Student: What surface does this minibinder cover on its target, a Zn-ribbon-containing, possibly RNA-binding protein from Chthonomonas?

The target sequence is: MQAIAPLESAPLIRQSLALVCWPRVAGEQAAKASRAEMIRNGVLFVRTRSSTWSQELALHKHKLLQKLARLLGPGVVTDIVFRAQGVDGEDPSFPEEEEPTAEELRKVVLTDEEQELLKARLASLASISNARVRQAIAHRLEMEARLYHWRLERGWKACKKCQVLHKTPYALCPLCRLEES

The 69-residue starting binder is: SLDELIEKLGLSDEIVEQLIDYFFDFLRPKKGIGLMTYDIEEYIEILEEEIEKFLRKILEEERRYRRRR

Co-folded model of the target and the binder:
């Protein structure tokens, strides 16, 4: 049985990581309008929200390939194929939800209560042995706390049972309402 | 473990961050499991398990690919 090869010697692993890296390569706006679906024989297949997005991203294909090569190594991803879902074909599993920009999130000031909750959750990360994983999760938790606060300010309601934010007129989120009926 | 896989694969800090972001967004609570309202330790365990499963799956595929050549 061969030992696990280093990343540079593992072409299928590197190709699979392209799916994970697509949002970073595409940038904030394009990442919201696209999804890397699969990779086959070095070709990355990206679904986009519209034919306009597909056309725009295709114009920048060379730059996108260079960014992928910087992250994953040269020759790993050799082409990108963009497929519009069409005007009618948005994936329901990616509904448009109210989201702040990165700048809006950075400007959020947490309340003392929110800060205490965040501090307690960051302390739970002490059990994670890998510092790189710990740091990445800590960053995500801070951003999630800011997103929660930002949505509350925009009129989202906290479910009385589970505290998940929702925009329905009811006290309970849709899932908790369904569970009680 | 996830630590062992990260080290053996030589994953860069950027790739590790992207893995966390990818699975964090994928596992974001849609069934009433919210980070502000959920046992964060349980969520972290699930997150690490899912990332580990992903990395092991692509390692197994790499091993099969090498055997076929």
């Amino acid at each position: 049985m061969q030992a696990i090869a280093p990343l540079e010697s593992a072409p299928l692993i590197r190709q699979s990581l392209a799916l994970v890296c697509w949002p970073r390569v595409a940038g904030e706006q394009a990442a919201k309008a696209s999804r890397a679906e699969m990779i086959r024989n070095g070709v990355l297949f990206v679904r986009t929200r519209s034919s306009t997005w597909s056309q725009e991203l295709a114009l920048h294909k060379h730059k996108l390939l260079q960014k992928l090569a910087r992250l994953l190594g040269p020759g790993v991803v050799t082409d990108i194929v963009f497929r519009a879902q069409g005007v009618d074909g948005e994936d329901p599993s990616f509904p448009e939800e109210e989201e702040p920009t990165a700048e809006e999130l950075r400007k959020v000031v947490l309340t003392d209560e929110e800060q205490e909750l965040l501090k307690a959750r960051l302390a739970s990360l002490a059990s994670i042995s890998n510092a790189r994983v710990r740091q990445a999760i800590a960053h995500r938790l801070e951003m999630e706390a800011r997103l929660y606060h930002w949505r509350l300010e925009r009129g989202w309601k906290a479910c009385k049972k589970c505290q998940v934010l929702h925009k329905t007129p009811y006290a309970l989120c849709p899932l908790c309402r369904l569970e009680e009926s | 473990s996830l630590d062992e896989l990260i080290e053996k694969l030589g994953l860069s800090d950027e790739i590790v961050e992207q893995l966390i972001d990818y699975f964090f967004d994928f596992l974001r609570p849609k069934k009433g499991i919210g980070l502000m309202t959920y046992d964060i330790e349980e969520y972290i365990e699930i997150l690490e398990e899912e990332i580990e499963k992903f990395l092991r799956k692509i390692l197994e595929e790499e091993r099969r690919y090498r055997r076929r050549r």

Tutor: It covers a mostly helical surface with two hydrophobic patches, one around target Ile13 and Val20, the other around Ala136, Ile137 and Leu141. The target's Arg24, Arg132 and Arg140 border them and pair with acidic side chains on the binder's second helix. All structures and outcomes here are computed predictions, not measurements.

Student: Taking the start as the incumbent, our best design so far, what do the binder changes Ile20Leu and Lys30Ser do?

Tutor: They are predicted to be harmful, so the incumbent stays. Binder Ile20, on the second helix, rests against target Ala136 and Ile137, while binder Lys30 only grazes the target. The new design has no reliable placement. Leucine is hydrophobic too, so its different branching may matter, but neither change is tested alone.

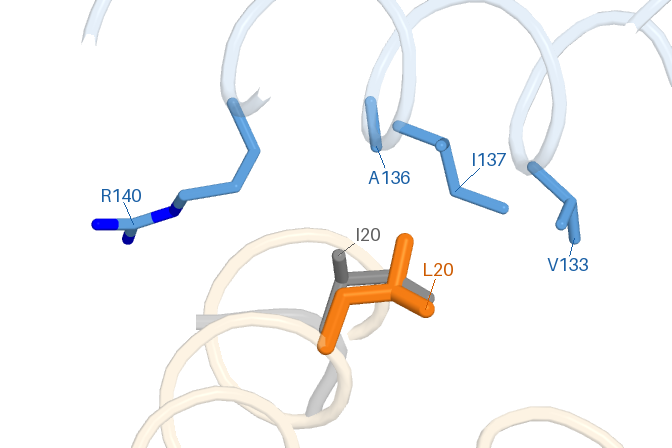
Binder change Ile20Leu beside target Ala136 and Ile137, with the old side chain gray, the new one orange and target residues blue. Only one of the repeated predictions is pictured each time, with dashes for its possible hydrogen bonds; a bond that most other predictions lack is treated as absent in the text.

Student: What about Ile20Met with Leu59Ala?

Tutor: This pair is also predicted to be harmful and is dropped. Flexible methionine replaces the isoleucine facing target Ala136 and Ile137, and alanine shortens a third-helix side chain that meets target Ile13. Both patches could suffer, though the modelled complex is too uncertain to show how.

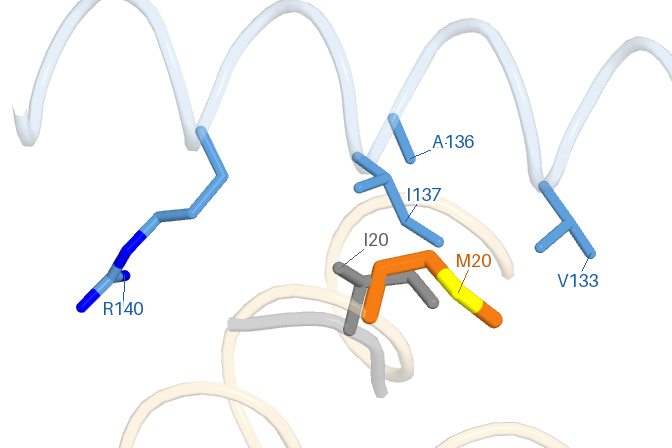
Ile20Met with target Val133, Ala136, Ile137 and Arg140.

Student: And Ile20Tyr with Phe24Glu?

Tutor: The prediction is harmful, leaving the incumbent in place. Binder Phe24 lies against target Arg140 and Glu144, one helical turn from binder Ile20. No dependable arrangement emerges afterward. Tyrosine may crowd the patch, while glutamate gives up aromatic packing and could repel target Glu144.

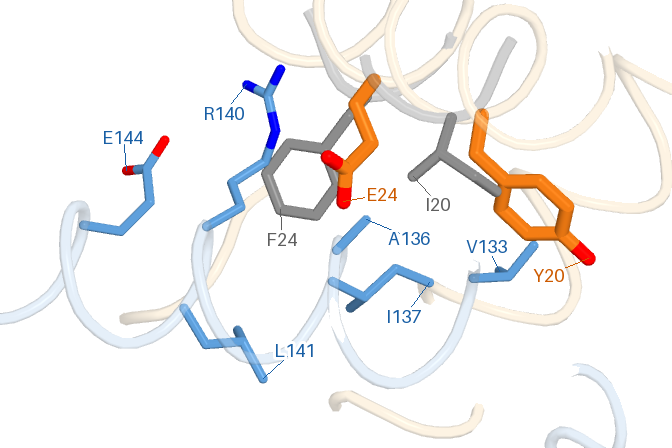
Ile20Tyr and Phe24Glu near target Ala136, Ile137, Arg140 and Glu144.

Student: How do Gly34Asp and Glu41Pro fare?

Tutor: They are predicted to be helpful, and this design becomes the incumbent. In the binder's loop, Gly34 has no lasting contact, whereas aspartate brushes target Tyr148, Val164 and Leu165. Early in the third helix, proline settles against target Ser124, which glutamate hardly reaches. Both changes restrict the backbone and may steady this region, but their contributions cannot be separated.

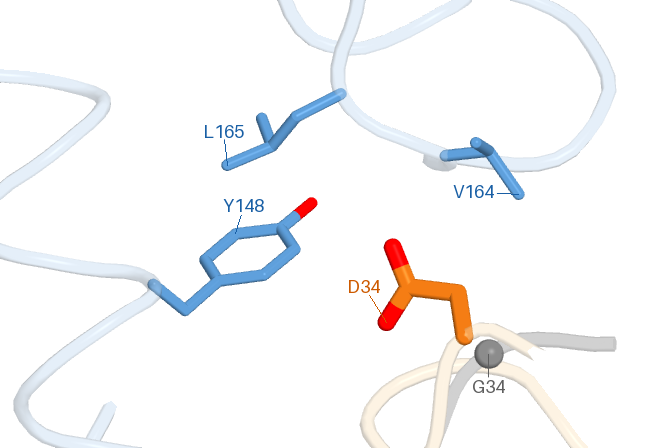
Gly34Asp beside target Tyr148, Val164 and Leu165.

Student: From there, what happens with Ile20Tyr and Glu61Phe?

Tutor: They are predicted to be harmful, and neither is kept. Binder Glu61 only skims target Leu12, whereas binder Ile20 sits on the Ala136 and Ile137 patch. As with the other replacements of Ile20, the binder cannot be placed confidently. That pattern suggests a need for isoleucine's shape, although each design includes a second change.

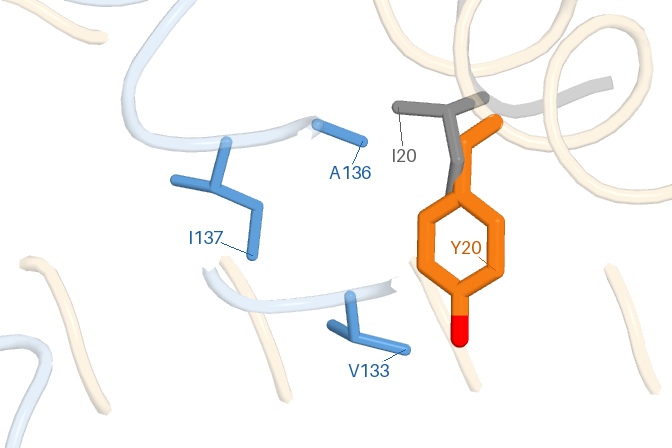
Ile20Tyr with target Val133, Ala136 and Ile137.

Student: What comes of Lys8Glu and Pro29Arg?

Tutor: Together they are predicted to be helpful and join the incumbent. Position 8, in the binder's first helix, loses its contact with target Ile4. Binder Arg29 reaches target Arg35, which proline does not, but that brings like charges together. These contacts explain little. Removing proline may relax the second helix, and elsewhere binder Tyr22 gains contact with target Leu19.

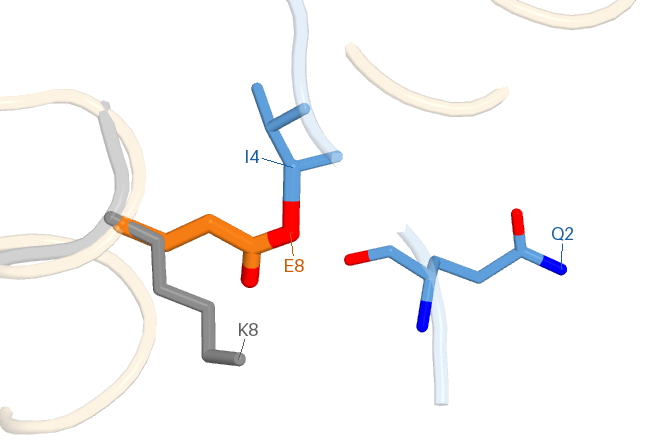
Lys8Glu near target Gln2 and Ile4.

Student: Suppose we combine Arg29Pro with Thr37Phe?

Tutor: That is predicted to be harmful, so binder Arg29 and Thr37 remain. Proline gives up the contact with target Arg35. In the loop, phenylalanine meets target Tyr148 and Gln163, where threonine meets Val164. Either a proline in the helix or a bulky ring in the loop could be responsible.

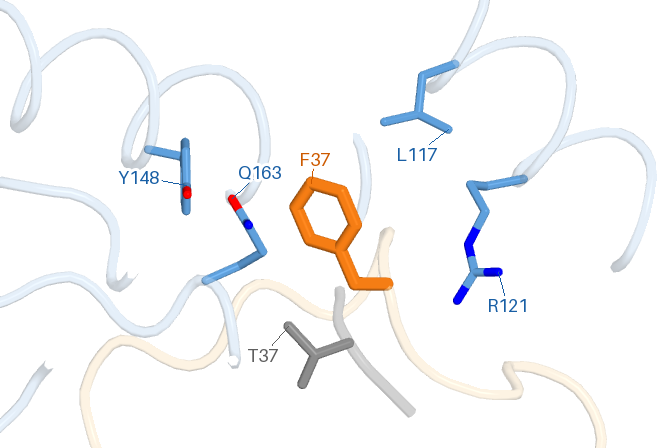
Thr37Phe near target Tyr148 and Gln163, with the old binder laid onto the new pose.

Student: What does Ile15Met do alone?

Tutor: It is predicted to be harmless, with no real gain, so the incumbent stands. On the second helix, isoleucine lightly touches target Leu17, Val20 and Cys21. Methionine fits more closely against Leu17 and Cys21, showing that added contact need not improve a design.

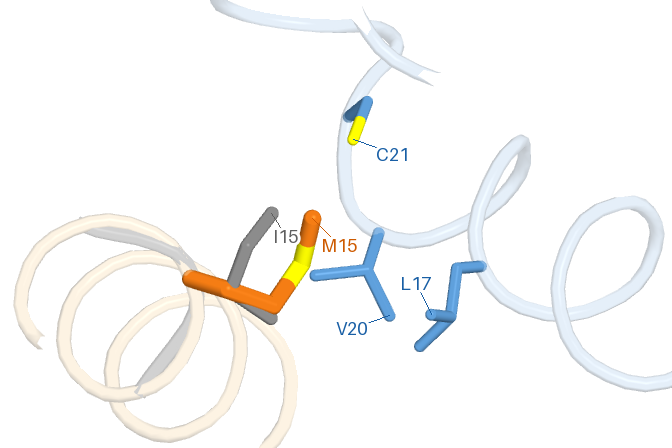
Ile15Met beside target Leu17, Val20 and Cys21.

Student: And Arg63Glu?

Tutor: The predicted effect is neutral, and the change is not carried forward. This third-helix arginine has no steady partner, and glutamate only just reaches target Gln2. Such a peripheral site seems to accept either charge.

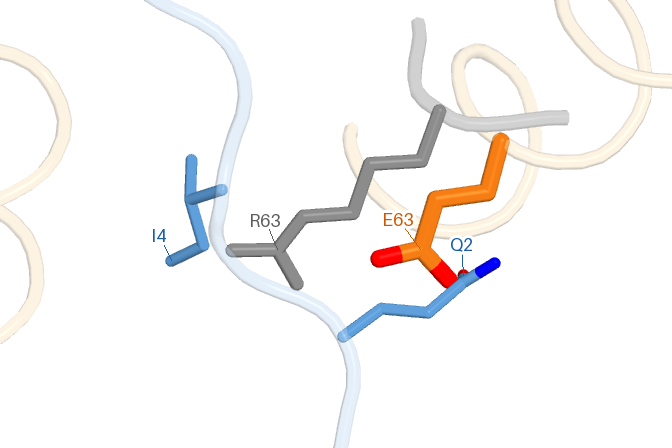
Arg63Glu with target Gln2 and Ile4.

Student: How about Asp3Thr with Tyr22Ile?

Tutor: They are predicted to be very harmful and are discarded. In the incumbent, binder Asp3 hydrogen-bonds to target Asn130, and binder Tyr22 covers target Leu19 and Val20. The new design has no trustworthy pose. Threonine may weaken the first helix's polar attachment, and isoleucine may lack the ring's reach.

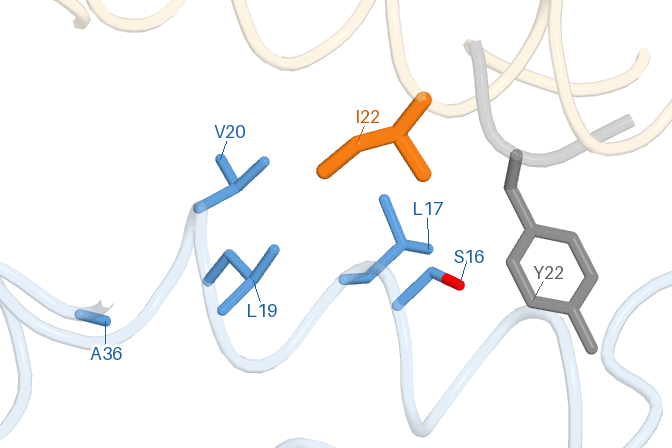
Tyr22Ile near target Ser16, Leu19 and Val20.

Student: What follows from Arg29Met and Glu48Lys?

Tutor: These are predicted to be harmless, without displacing the incumbent. Methionine loses the contact with target Arg35, and lysine on the third helix loses glutamate's faint contacts with target Ile128 and Val133. Arginine itself therefore seems dispensable at binder position 29, where avoiding proline may matter more.

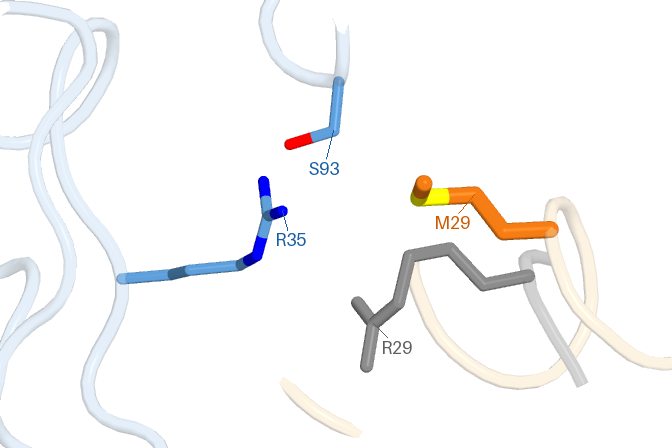
Arg29Met with target Arg35 and Ser93.

Student: What about Ile15Val with Phe54Ala?

Tutor: A strongly harmful effect is predicted, so the incumbent holds. Binder Phe54 extends from the third helix onto target Ser16 and Val20, while binder Ile15 makes only glancing contacts. The altered binder finds no convincing position. Losing the ring probably leaves a hydrophobic gap, though valine may contribute.

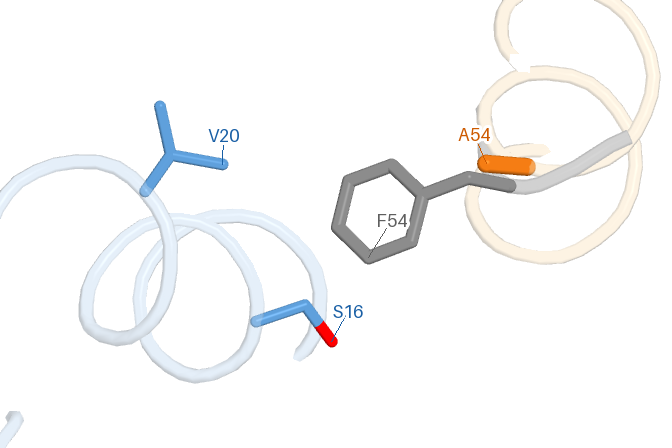
Phe54Ala near target Ser16 and Val20, with the variant laid onto the earlier design's pose.

Student: And Leu9Phe with Phe54Asn?

Tutor: This design is dropped too, as the changes are predicted to be very harmful. Binder Leu9, in the first helix, touches target Ile13, where phenylalanine could be too large. Small, polar asparagine seems a poor substitute for a ring against target Val20. The resulting pose is uncertain, but both replacements of binder Phe54 point to its importance without isolating it.

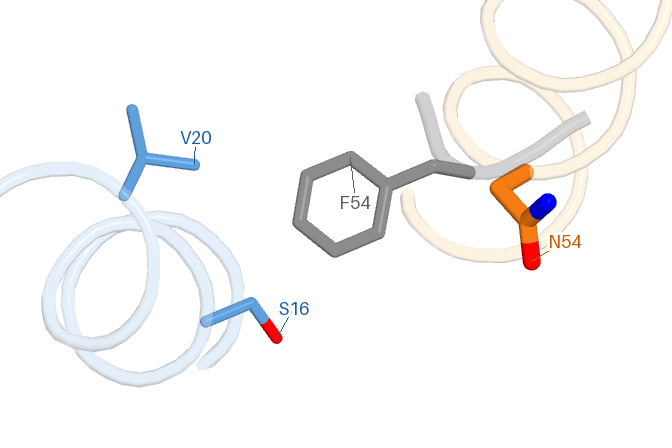
Phe54Asn beside target Ser16 and Val20, with the variant superimposed on the earlier design's pose.

Student: How does Glu14Asn compare?

Tutor: It is predicted to be harmless but no better, so glutamate stays. The second-helix salt bridge from binder Glu14 to target Arg24 becomes a hydrogen bond. Meanwhile binder Glu17 gains a salt bridge to that arginine, which may compensate.

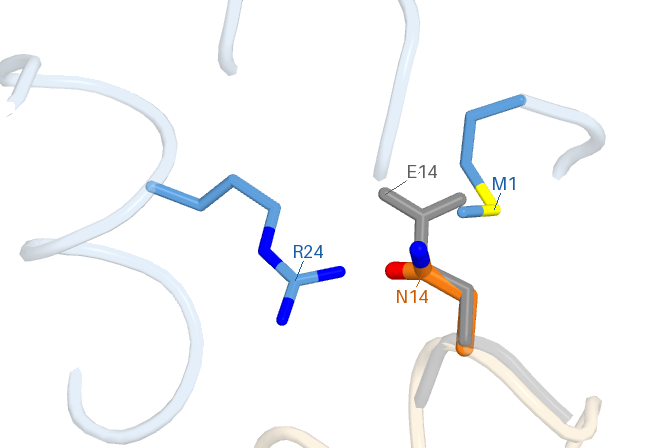
Glu14Asn with target Met1 and Arg24.

Student: What does Gln18Asp do, one turn along?

Tutor: This change is predicted to be helpful and enters the incumbent. Glutamine lies against target Cys21 and Arg24. Aspartate keeps those contacts, reaches target Val20 and adds a salt bridge to Arg24, which binder Glu17 now also pairs with. A short acidic side chain appears to suit this positive edge of the hydrophobic patch.

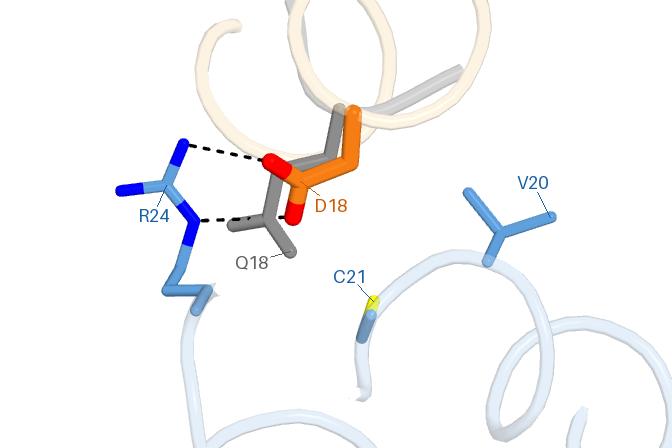
Gln18Asp beside target Val20, Cys21 and Arg24.

Student: What about Tyr22Met by itself?

Tutor: It is predicted to be severely harmful, and tyrosine is retained. The ring spans target Leu19 and Val20, whereas methionine reaches only Val20. Hydrogen bonds to target Arg132 and Ser9 also disappear elsewhere. This single change shows that binder position 22 matters in the predictions, perhaps because a broad, rigid ring helps seat the whole binder.

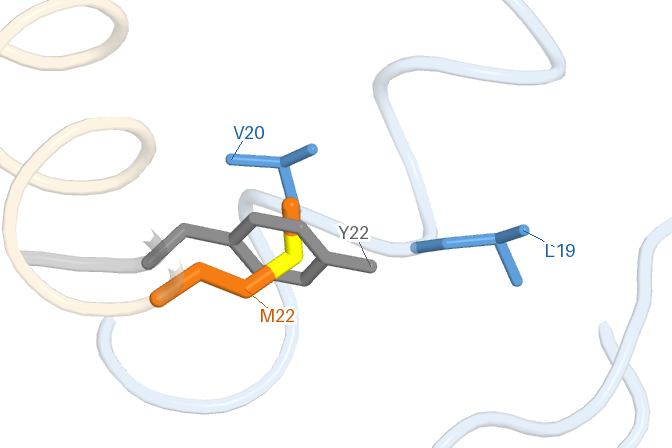
Tyr22Met with target Leu19 and Val20.

Student: And Leu35Pro?

Tutor: That is predicted to be very helpful, giving a new incumbent. In the binder's loop, leucine leans on target Arg140 and Leu141. Proline meets target Glu144 instead and keeps the backbone hydrogen bond to target Arg121, although binder Met36 loses its own. Binder Phe24 now reaches target Leu141, and binder Asp21 gains a backbone hydrogen bond with target Arg140. Proline may hold the loop in a shape that helps the neighboring helix settle.

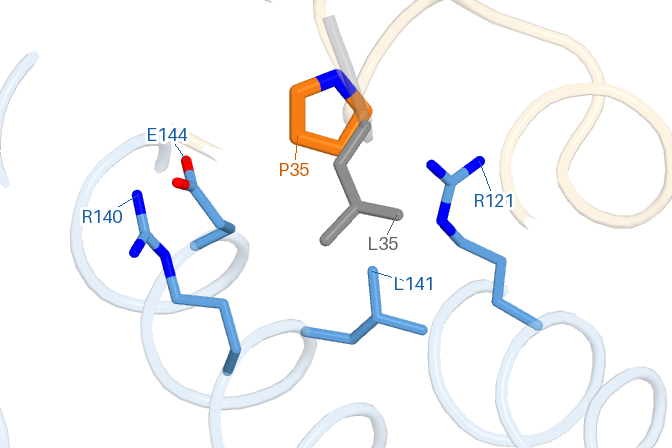
Leu35Pro among target Arg121, Arg140, Leu141 and Glu144.

Student: Which design is best overall?

Tutor: This last incumbent, carrying Lys8Glu, Gln18Asp, Pro29Arg, Gly34Asp, Leu35Pro and Glu41Pro. It is predicted to be far better than the start, with a confidently modelled interface.

Its sequence is: SLDELIEELGLSDEIVEDLIDYFFDFLRRKKGIDPMTYDIPEYIEILEEEIEKFLRKILEEERRYRRRR

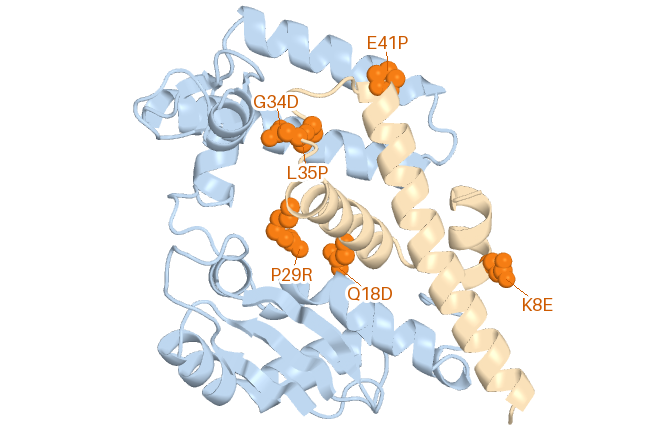
The whole final complex, with the target pale blue, the binder pale orange and side chains that differ from the start as orange spheres.

Student: So what does this target want from a binder?

Tutor: The predictions favor closely fitted side chains on both hydrophobic patches: aromatic binder Tyr22 and Phe54 around target Val20, and branched binder Ile20 against target Ala136 and Ile137, with binder Phe24 alongside. The evidence is most direct for Tyr22, since the others change only in pairs.

Around those patches, they favor acidic groups facing arginines, notably binder Asp18 at target Arg24. Binder Asp13 likewise pairs with target Arg132, and binder Asp21 and Asp25 with target Arg140, though these are never varied. Proline is favored at binder loop position 35, as are the combinations of Asp34 with Pro41 and Glu8 with Arg29. Binder positions 14, 15, 48 and 63 appear more tolerant.

The predictions argue against removing the rings at binder positions 22 and 54, replacing Ile20 even with another hydrophobic residue, or combining proline at 29 with phenylalanine at 37.